Substitutions in a nanobody against a DUF1905 domain-containing protein

The target is a DUF1905 domain-containing protein from Actinomycetota: MSAAFTFTATVWLWNGDSAWHFISLPEDVADEIEAITHGHTRGFGSVPVEVRSADVTWKTSIFPDRKSGTYLLPLKKQVRQDLGGCEEDSRVTVTVRIREM

The starting binder is a nanobody, numbered sequentially along its chain: QVQLQESGGGLVQAGESLRLSCAASGGTSDILRMGWFRQAPGKEREFVASIYVLWGTTYAMDFVKGRFTISRDNSKNTLYLQMNSLKPEDTAVYYCAADPIFPASEDENSNDYWGQGTQVTVSS

Structure prediction before any mutation:
């Protein structure tokens, strides 16, 4: 069982045609994840995670964003439905656990 | 499934320019970002520059900033790297890569797609 990080973040939309929904990890959480995963990532540096919010658990990846210095966590449609909405500007509390690297 | 094919590499003299192209085909509608990486002999592959496909935001590493410009033609699904003021230190195989938004945890550690690479050789 790897490290787990709990935080609350605000949902934002990617302004593309697909209306992709994301939350951004807080800087302190991002720094810890970077430290844990340094030297063990490939390509763009995406990190596989398991995410829990309330009674919903799902698997995804978080994406490092070089400009902001943090990670983006996508919220796919099924997950948003299971959580009861997760629209733009909603606040969600999640626990993120790093999976196998 | 995305396929990437680089072109435009070659042999040039220091100070000259090259333009690399990367044609993307297949299921490209859900690509978060594309980018260029390079690998010099005896070194690890290193990131050069990236662009977010939908809104066009770019990022380039300091060692190429001001000399290399990444761009993309969305209508042709083609990524470009304009390389100006080339130096012998830029000699490497250049790889095009794509980072899809569908991070299936069941599929792979990395969801990146890679081209086969194109050689750039800069002589002094």
């Amino acid at each position: 069982m790897s490290a787990a990080f709990t935080f609350t973040a605000t949902v934002w939309l990617w302004n593309g045609d697909s209306a992709w929904h994301f939350i951004s990890l807080p800087e302190d959480v991002a720094d810890e994840i970077e430290a844990i995963t340094h030297g063990h990532t490939r390509g763009f540096g995406s990190v596989p995670v398991e995410v829990r919010s309330a009674d919903v658990t799902w698997k995804t990846s978080i994406f490092p964003d070089r400009k902001s210095g943090t990670y983006l966590l996508p919220l796919k449609k099924q997950v948003r439905q299971d959580l009861g909405g997760c629209e733009e500007d909603s606040r969600v509390t999640v626990t993120v656990r790093i999976r196998e690297m | 499934q995305v396929q990437l094919q680089e072109s435009g590499g070659g042999l040039v003299q220091a100070g000259e320019s090259l333009r690399l192209s990367c044609a993307a085909s297949g299921g490209t509608s859900d690509i978060l970002r594309m980018g260029w990486f390079r690998q010099a002999p005896g070194k690890e592959r290193e990131f050069v520059a990236s662009i977010y496909v939908l809104w066009g935001t770019t990022y380039a590493m300091d060692f190429v900033k001001g000399r290399f410009t990444i761009s993309r033609d969305n209508s042709k699904n083609t990524l470009y790297l304009q390389m100006n003021s080339l130096k012998p230190e830029d000699t490497a195989v250049y790889y095009c890569a794509a980072d899809p938004i569908f991070p299936a945890s069941e599929d792979e550690n990395s969801n990146d797609y890679w081209g086969q690479g194109t050689q750039v050789t800069v002589s002094s």

All structures and binding effects here come from computation, not from measurement.

1. Would L54I, I101L and N109L together compromise the binder's hold on the target? Prediction: Unlikely; the hold probably stays the same. In CDR2, Ile54 meets target Trp20 as leucine does. In CDR3, Leu101 keeps isoleucine's hydrophobic partners, target Trp20, Phe22, Phe63 and Pro74. Leu109 leans on target Pro48, which asparagine only grazes, without evident benefit. The starting design remains the baseline, the best design so far.

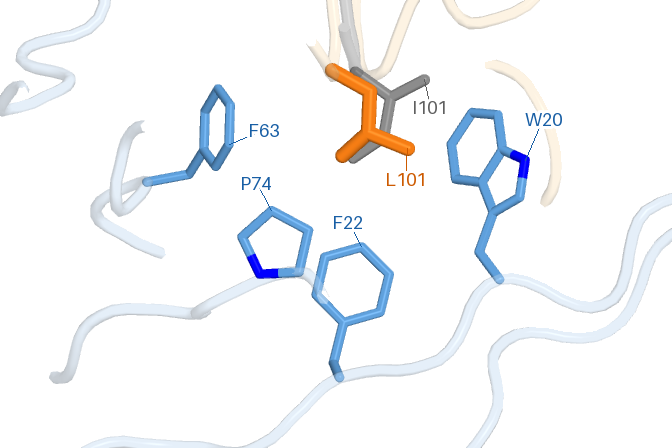
I101L beside target Trp20, Phe22, Phe63 and Pro74, with the old side chain gray, the new one orange and target residues blue. Dashes in these pictures mark polar contacts in a single prediction; the discussion ignores those that don't recur across predictions.

2. After L54I alone, how well does this binder bind? Prediction: Probably about as well as the baseline. Leucine and isoleucine both rest against target Trp20. They have the same size and differ in branching, which seems to matter little here. The substitution is not kept.

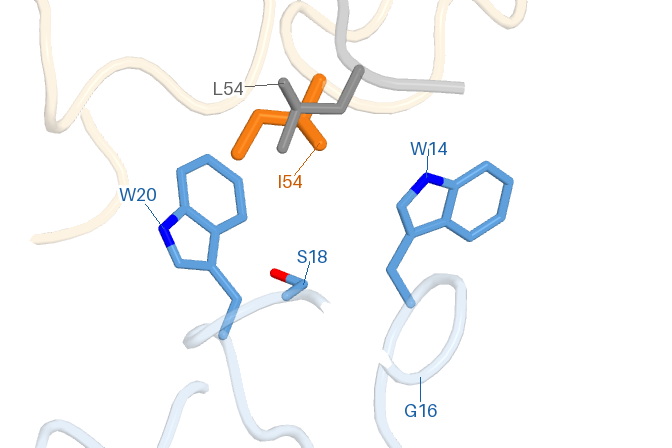
L54I near target Trp14, Gly16, Ser18 and Trp20.

3. If we swap in P100L, does the binder hold the target any differently? Prediction: Yes, it holds on better. Either residue at this CDR3 position only brushes target Phe63, so the benefit looks indirect. Binder Asn111 gains a hydrogen bond to target Ser61 and contact with Phe63, while binder Asp112 loses its bond to the target's Phe44 backbone. Removing proline's rigid ring may let the loop settle differently. P100L joins the baseline.

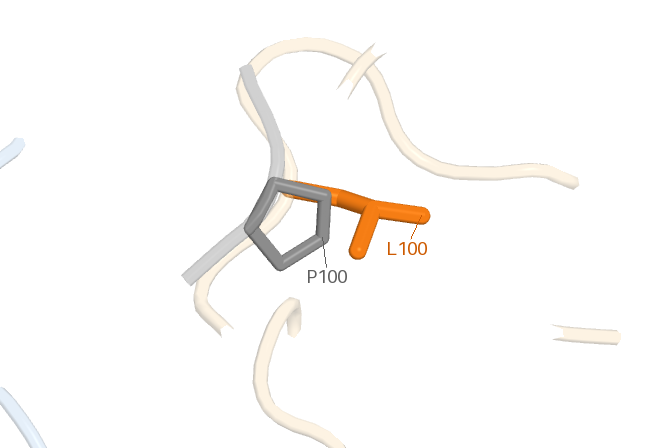
P100L, with no target residue near enough to be drawn.

4. Statement: E106D would impair recognition of the target. True? Prediction: Not true; recognition stays steady. In CDR3, Glu106 lies against target Lys59, and its backbone hydrogen-bonds to target Arg99. The shorter aspartate instead forms a salt bridge with target Lys76, apparently an even trade. Glu106 stays.

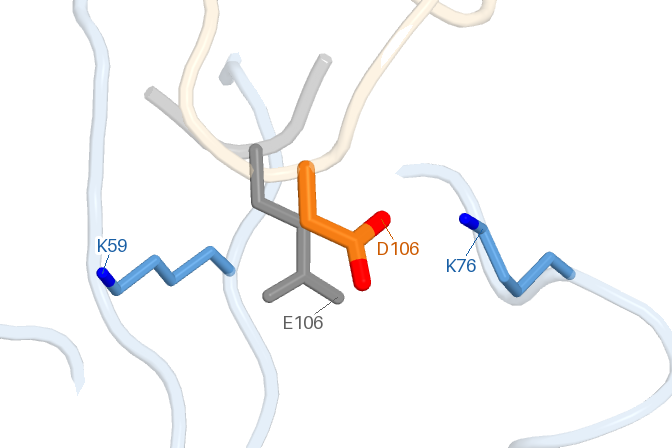
E106D with target Lys59 and Lys76.

5. Would R33F, G35A and Y52R together weaken the binder's hold? Prediction: Yes, and severely. In the baseline, CDR1's Arg33 touches target Phe44 and hydrogen-bonds to the Pro64 backbone, while binder Gly35 skims Phe44. CDR2's Tyr52 contacts target Trp14 and bonds to Asp65. The variant cannot be placed reliably on the target, so no new contacts can be read and no single substitution blamed. All are discarded.

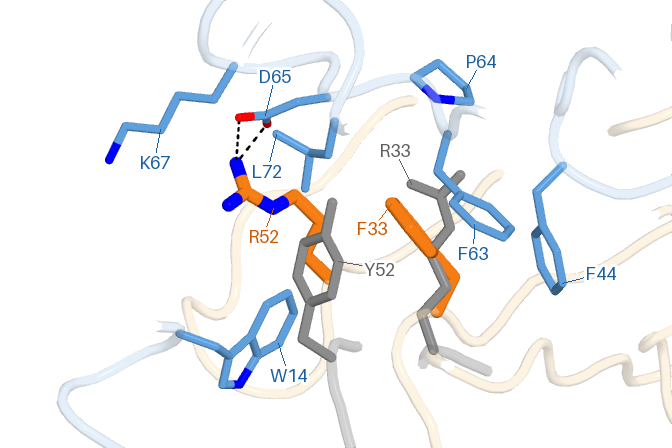
R33F and Y52R among target Trp14, Phe44, Phe63, Pro64 and Asp65.

6. How well does the binder bind after D99E? Prediction: Probably better than before. In CDR3, glutamate keeps aspartate's contacts with target Phe44 and Phe63 but gives up a hydrogen bond to Ser46. Binder Asp112 regains its bond to the Phe44 backbone, and binder Trp55 reaches target Trp12. The extra methylene may seat the loop better against the aromatic rings. D99E is carried forward.

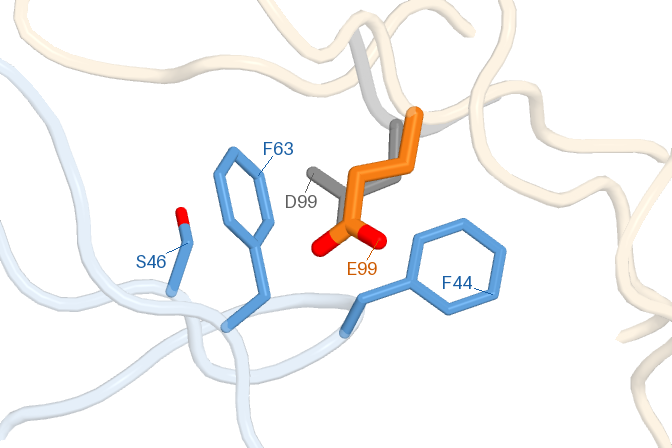
D99E with target Phe44, Ser46 and Phe63.

7. If we swap in Y52M, does the hold change? Prediction: Not really; it is the same as before. Methionine loses tyrosine's contact with target Trp14 and hydrogen bond to Asp65, finding no lasting partner. Binder Phe47 shifts from target Arg66 to Phe44, which binder Ser50 also meets, perhaps compensating. The baseline is unchanged.

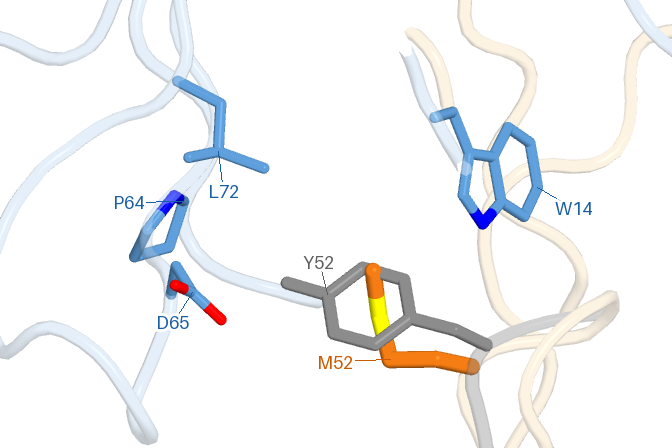
Y52M near target Trp14, Pro64, Asp65 and Leu72.

8. Statement: L32I, Y59F and I101L together would impair recognition. True? Prediction: True, recognition would suffer. In CDR1, Ile32 keeps target Trp20 and Phe63 but trades Trp14 for Phe22. CDR2's Phe59 still meets target Arg66, and Leu101 keeps its partners. Binder Arg33 moves its hydrogen bond from the target's Pro64 backbone to that of Phe44, and binder Tyr52 loses its bond to target Asp65. Step 1 tolerates I101L, so suspicion falls on the other substitutions, though neither is isolated. None is kept.

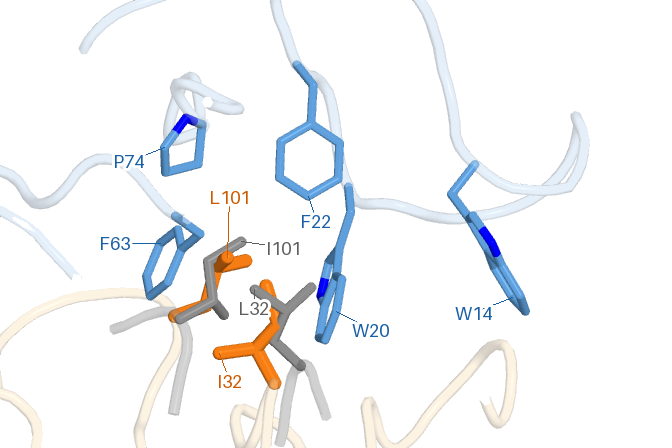
I101L and L32I with target Trp14, Trp20, Phe22, Phe63 and Pro74.

9. Would Y52G, N111G and D112H together compromise the hold? Prediction: Unlikely; it probably stays the same. The glycines give up Tyr52's contacts and Asn111's links to target Ser46, Ser61 and Phe63. His112 rests against target Phe44 instead of bonding to its backbone. Binder Phe47 and Ser50 also meet Phe44, and binder Val53 reaches target Trp14, so new packing may offset the lost hydrogen bonds. The baseline stands.

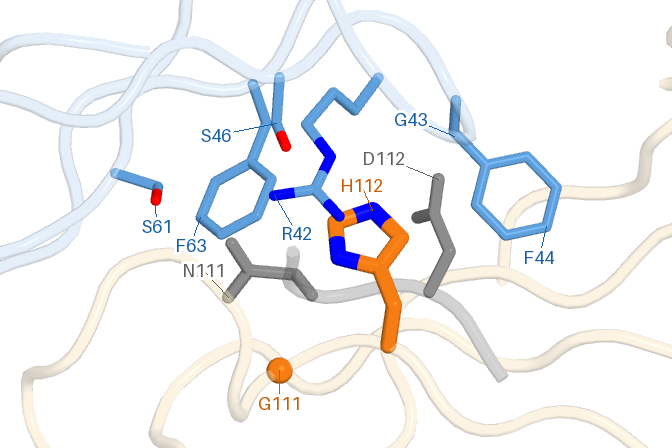
D112H and N111G near target Gly43, Phe44, Ser46, Ser61 and Phe63.

10. After L54I, W55Y and I101L, how well does this binder bind? Prediction: Probably better than before. Ile54 adds target Trp20 to its Trp14 contact, and Leu101 keeps the same partners. In CDR2, Tyr55 leaves target Trp12, lies along Trp14 and Asn15, and hydrogen-bonds to their backbone, which tryptophan does not. Since L54I and I101L look neutral on an earlier baseline, Tyr55 is a plausible contributor, but it is not tested alone. All three enter the baseline.

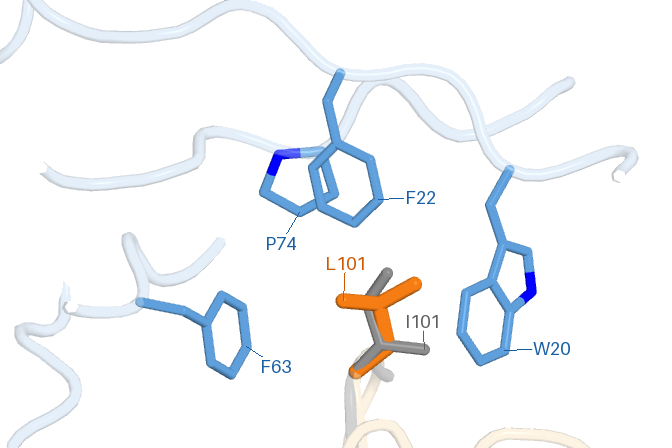
I101L with target Trp20, Phe22, Phe63 and Pro74.

11. If we swap in L32M, does the binder hold on any differently? Prediction: Yes, its hold weakens. Methionine keeps leucine's contacts with target Trp14 and Phe63 and adds Trp20, while binder Asn111 loses its hydrogen bond to target Ser46. These contacts do not clearly explain the decline; leucine's shape may simply fit the rings better than a flexible, unbranched chain. Leu32 stays.

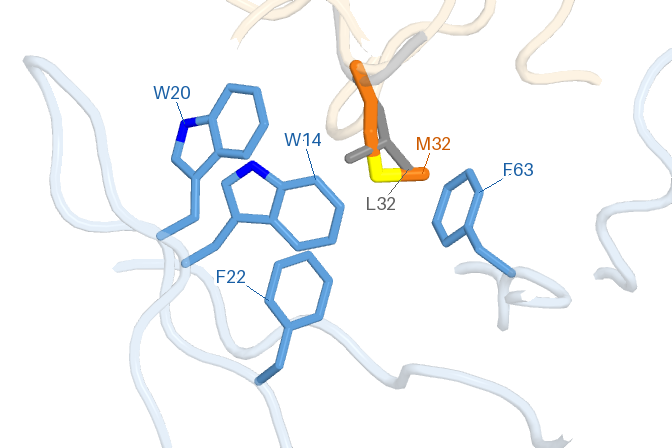
L32M among target Trp14, Trp20, Phe22 and Phe63.

12. Statement: Y52M, N109K and S110D together would impair recognition. True? Prediction: Not true; recognition would improve. Asn109 hydrogen-bonds to target Arg99, whereas the longer lysine stretches along Pro48, Arg99 and Glu100 and bonds to the Glu100 backbone. Asp110 just reaches target Arg42, where serine has no steady partner. Met52 gives up tyrosine's contacts, and binder Phe47 and Ser50 meet target Phe44, as in the neutral step 7. That suggests the gain comes from the CDR3 pair, though neither is isolated. All three are carried forward.

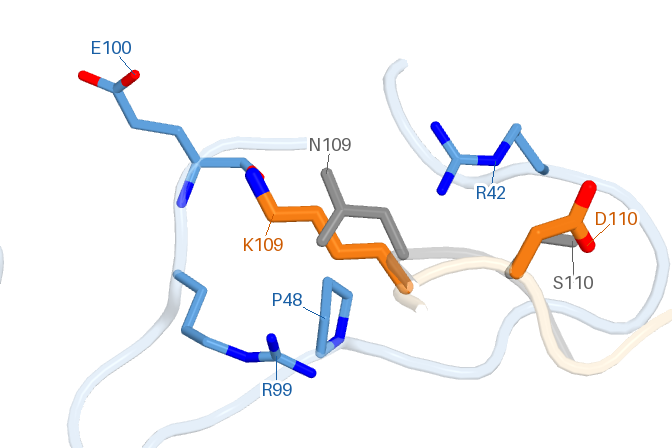
N109K and S110D with target Arg42, Pro48, Arg99 and Glu100.

13. Would R33K loosen the binder's hold? Prediction: Unlikely; it probably stays the same. Lysine, like arginine, is a long chain with a positive, hydrogen-donating tip. It preserves both the contact with target Phe44 and the bond to the Pro64 backbone. With nothing gained, Arg33 stays.

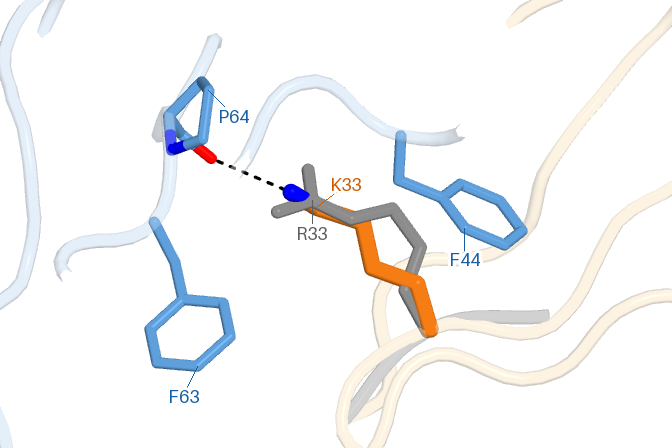
R33K with target Phe44, Phe63 and Pro64.

14. How well does the binder bind after R33I? Prediction: Probably less well than before. Isoleucine still touches target Phe44, but its hydrocarbon side chain cannot hydrogen-bond to Pro64. CDR3 changes too: binder Asn111 loses target Ser61 and Phe63, and binder Asp107 loses its backbone bond to target Arg99. Position 33 may therefore help position the wider interface. R33I is dropped.

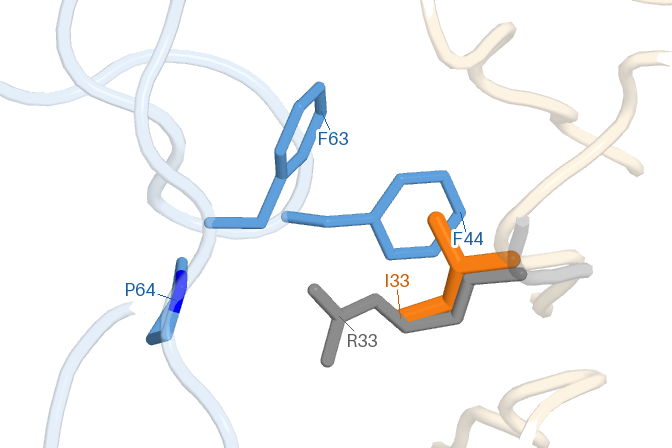
R33I with target Phe44, Phe63 and Pro64.

15. If we swap in Y59W, is the hold any different? Prediction: Not really; it is much as before. Tryptophan lies against target Arg66 just as tyrosine does. Aromatic faces generally pair well with arginine, and the larger ring seems to add nothing. Tyr59 remains.

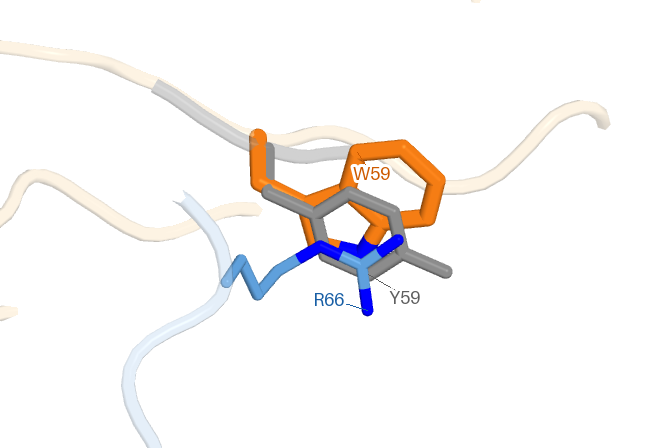
Y59W beside target Arg66.

16. Statement: D107Q would impair recognition of the target. True? Prediction: Not true; recognition holds steady. In CDR3, glutamine replaces aspartate's salt bridge to target Lys59 with a hydrogen bond and keeps the backbone bond to target Arg99. A neutral polar partner appears sufficient for this lysine. The baseline keeps Asp107.

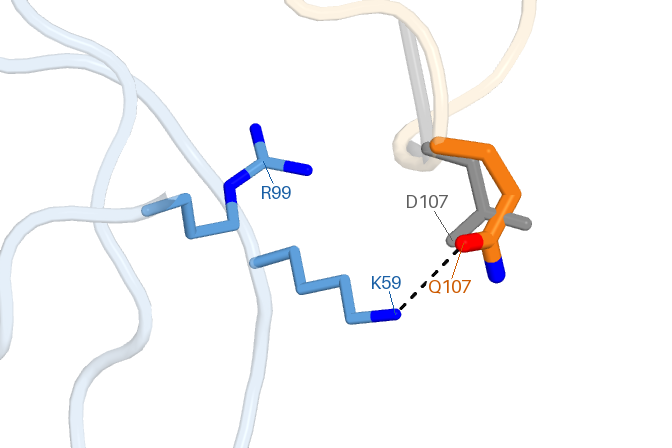
D107Q with target Lys59 and Arg99.

17. Would R33L compromise the hold? Prediction: Yes, it likely would. Leucine retains target Phe44 but loses the Pro64 hydrogen bond, and the CDR3 bonds to target Ser61 and Arg99 again disappear. Binder Leu101 also leaves target Phe63. Together, lysine, isoleucine and leucine suggest that position 33 needs reach and a polar tip. Arg33 stays.

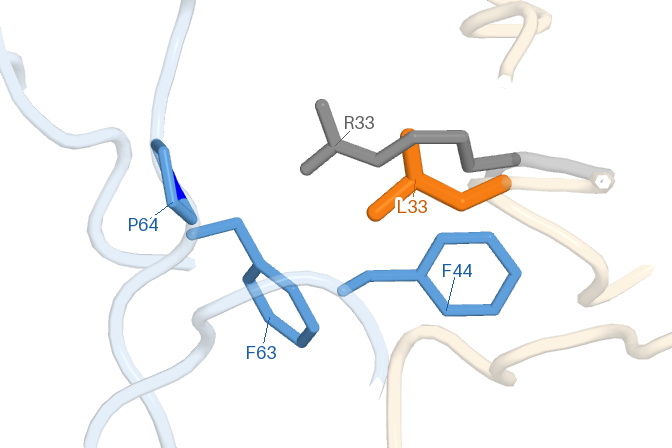
R33L with target Phe44, Phe63 and Pro64.

18. After L32V, I54L and Y59N, how well does this binder bind? Prediction: Probably far less well. The smaller Val32 keeps target Trp20 but loses Phe63. Leu54 loses target Trp12 while gaining a backbone bond to Trp14, and Asn59 meets target Arg66 without an aromatic face. Leucine and isoleucine look interchangeable at 54 in step 2, so the shrinkage at 32 and 59 is the likelier cause, though this is unproven. None is kept.

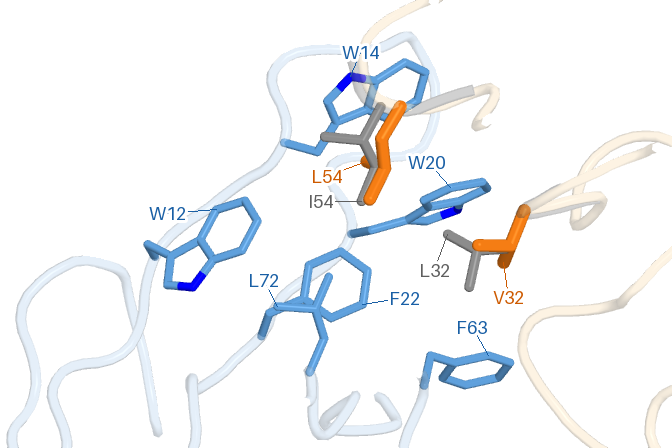
I54L and L32V with target Trp12, Trp14, Trp20, Phe22 and Phe63.

The best design is the baseline from step 12, predicted to bind far better than the start, with a confidently modelled interface. It carries Y52M, L54I, W55Y, D99E, P100L, I101L, N109K and S110D.

Its sequence is: QVQLQESGGGLVQAGESLRLSCAASGGTSDILRMGWFRQAPGKEREFVASIMVIYGTTYAMDFVKGRFTISRDNSKNTLYLQMNSLKPEDTAVYYCAAELLFPASEDEKDNDYWGQGTQVTVSS

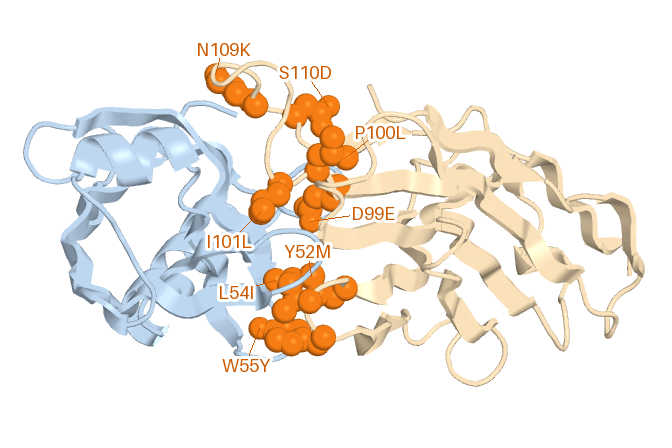
The final complex, with the target pale blue, the binder pale orange and side chains that differ from the start as orange spheres.

The predictions favor a binder that covers the target's aromatic residues with well-fitted side chains. Binder Leu32, Ile54 and Leu101 share the patch around target Trp20, Phe22 and Phe63. Leucine is preferred at 32, while 54 and 101 accept leucine or isoleucine. Target Phe44 is surrounded by binder Arg33, Phe37, Phe47, Ser50, Ala97 and Glu99. Position 33 calls for arginine or lysine to reach the target's Pro64 backbone, and glutamate at 99 and leucine at 100 each improve predicted binding.

Around this core, the predictions favor a polar residue at binder 107 facing target Lys59, and accept tyrosine or tryptophan at 59 against target Arg66. Binder Lys109, along target Pro48, Arg99 and Glu100, and Tyr55, which ends up bonded to target Asp65, belong to favorable combinations. Tyrosine at binder 52 appears dispensable. The things to avoid are hydrophobic replacements at 33, methionine at 32 and, less certainly, isoleucine or valine at 32 and loss of the ring at 59.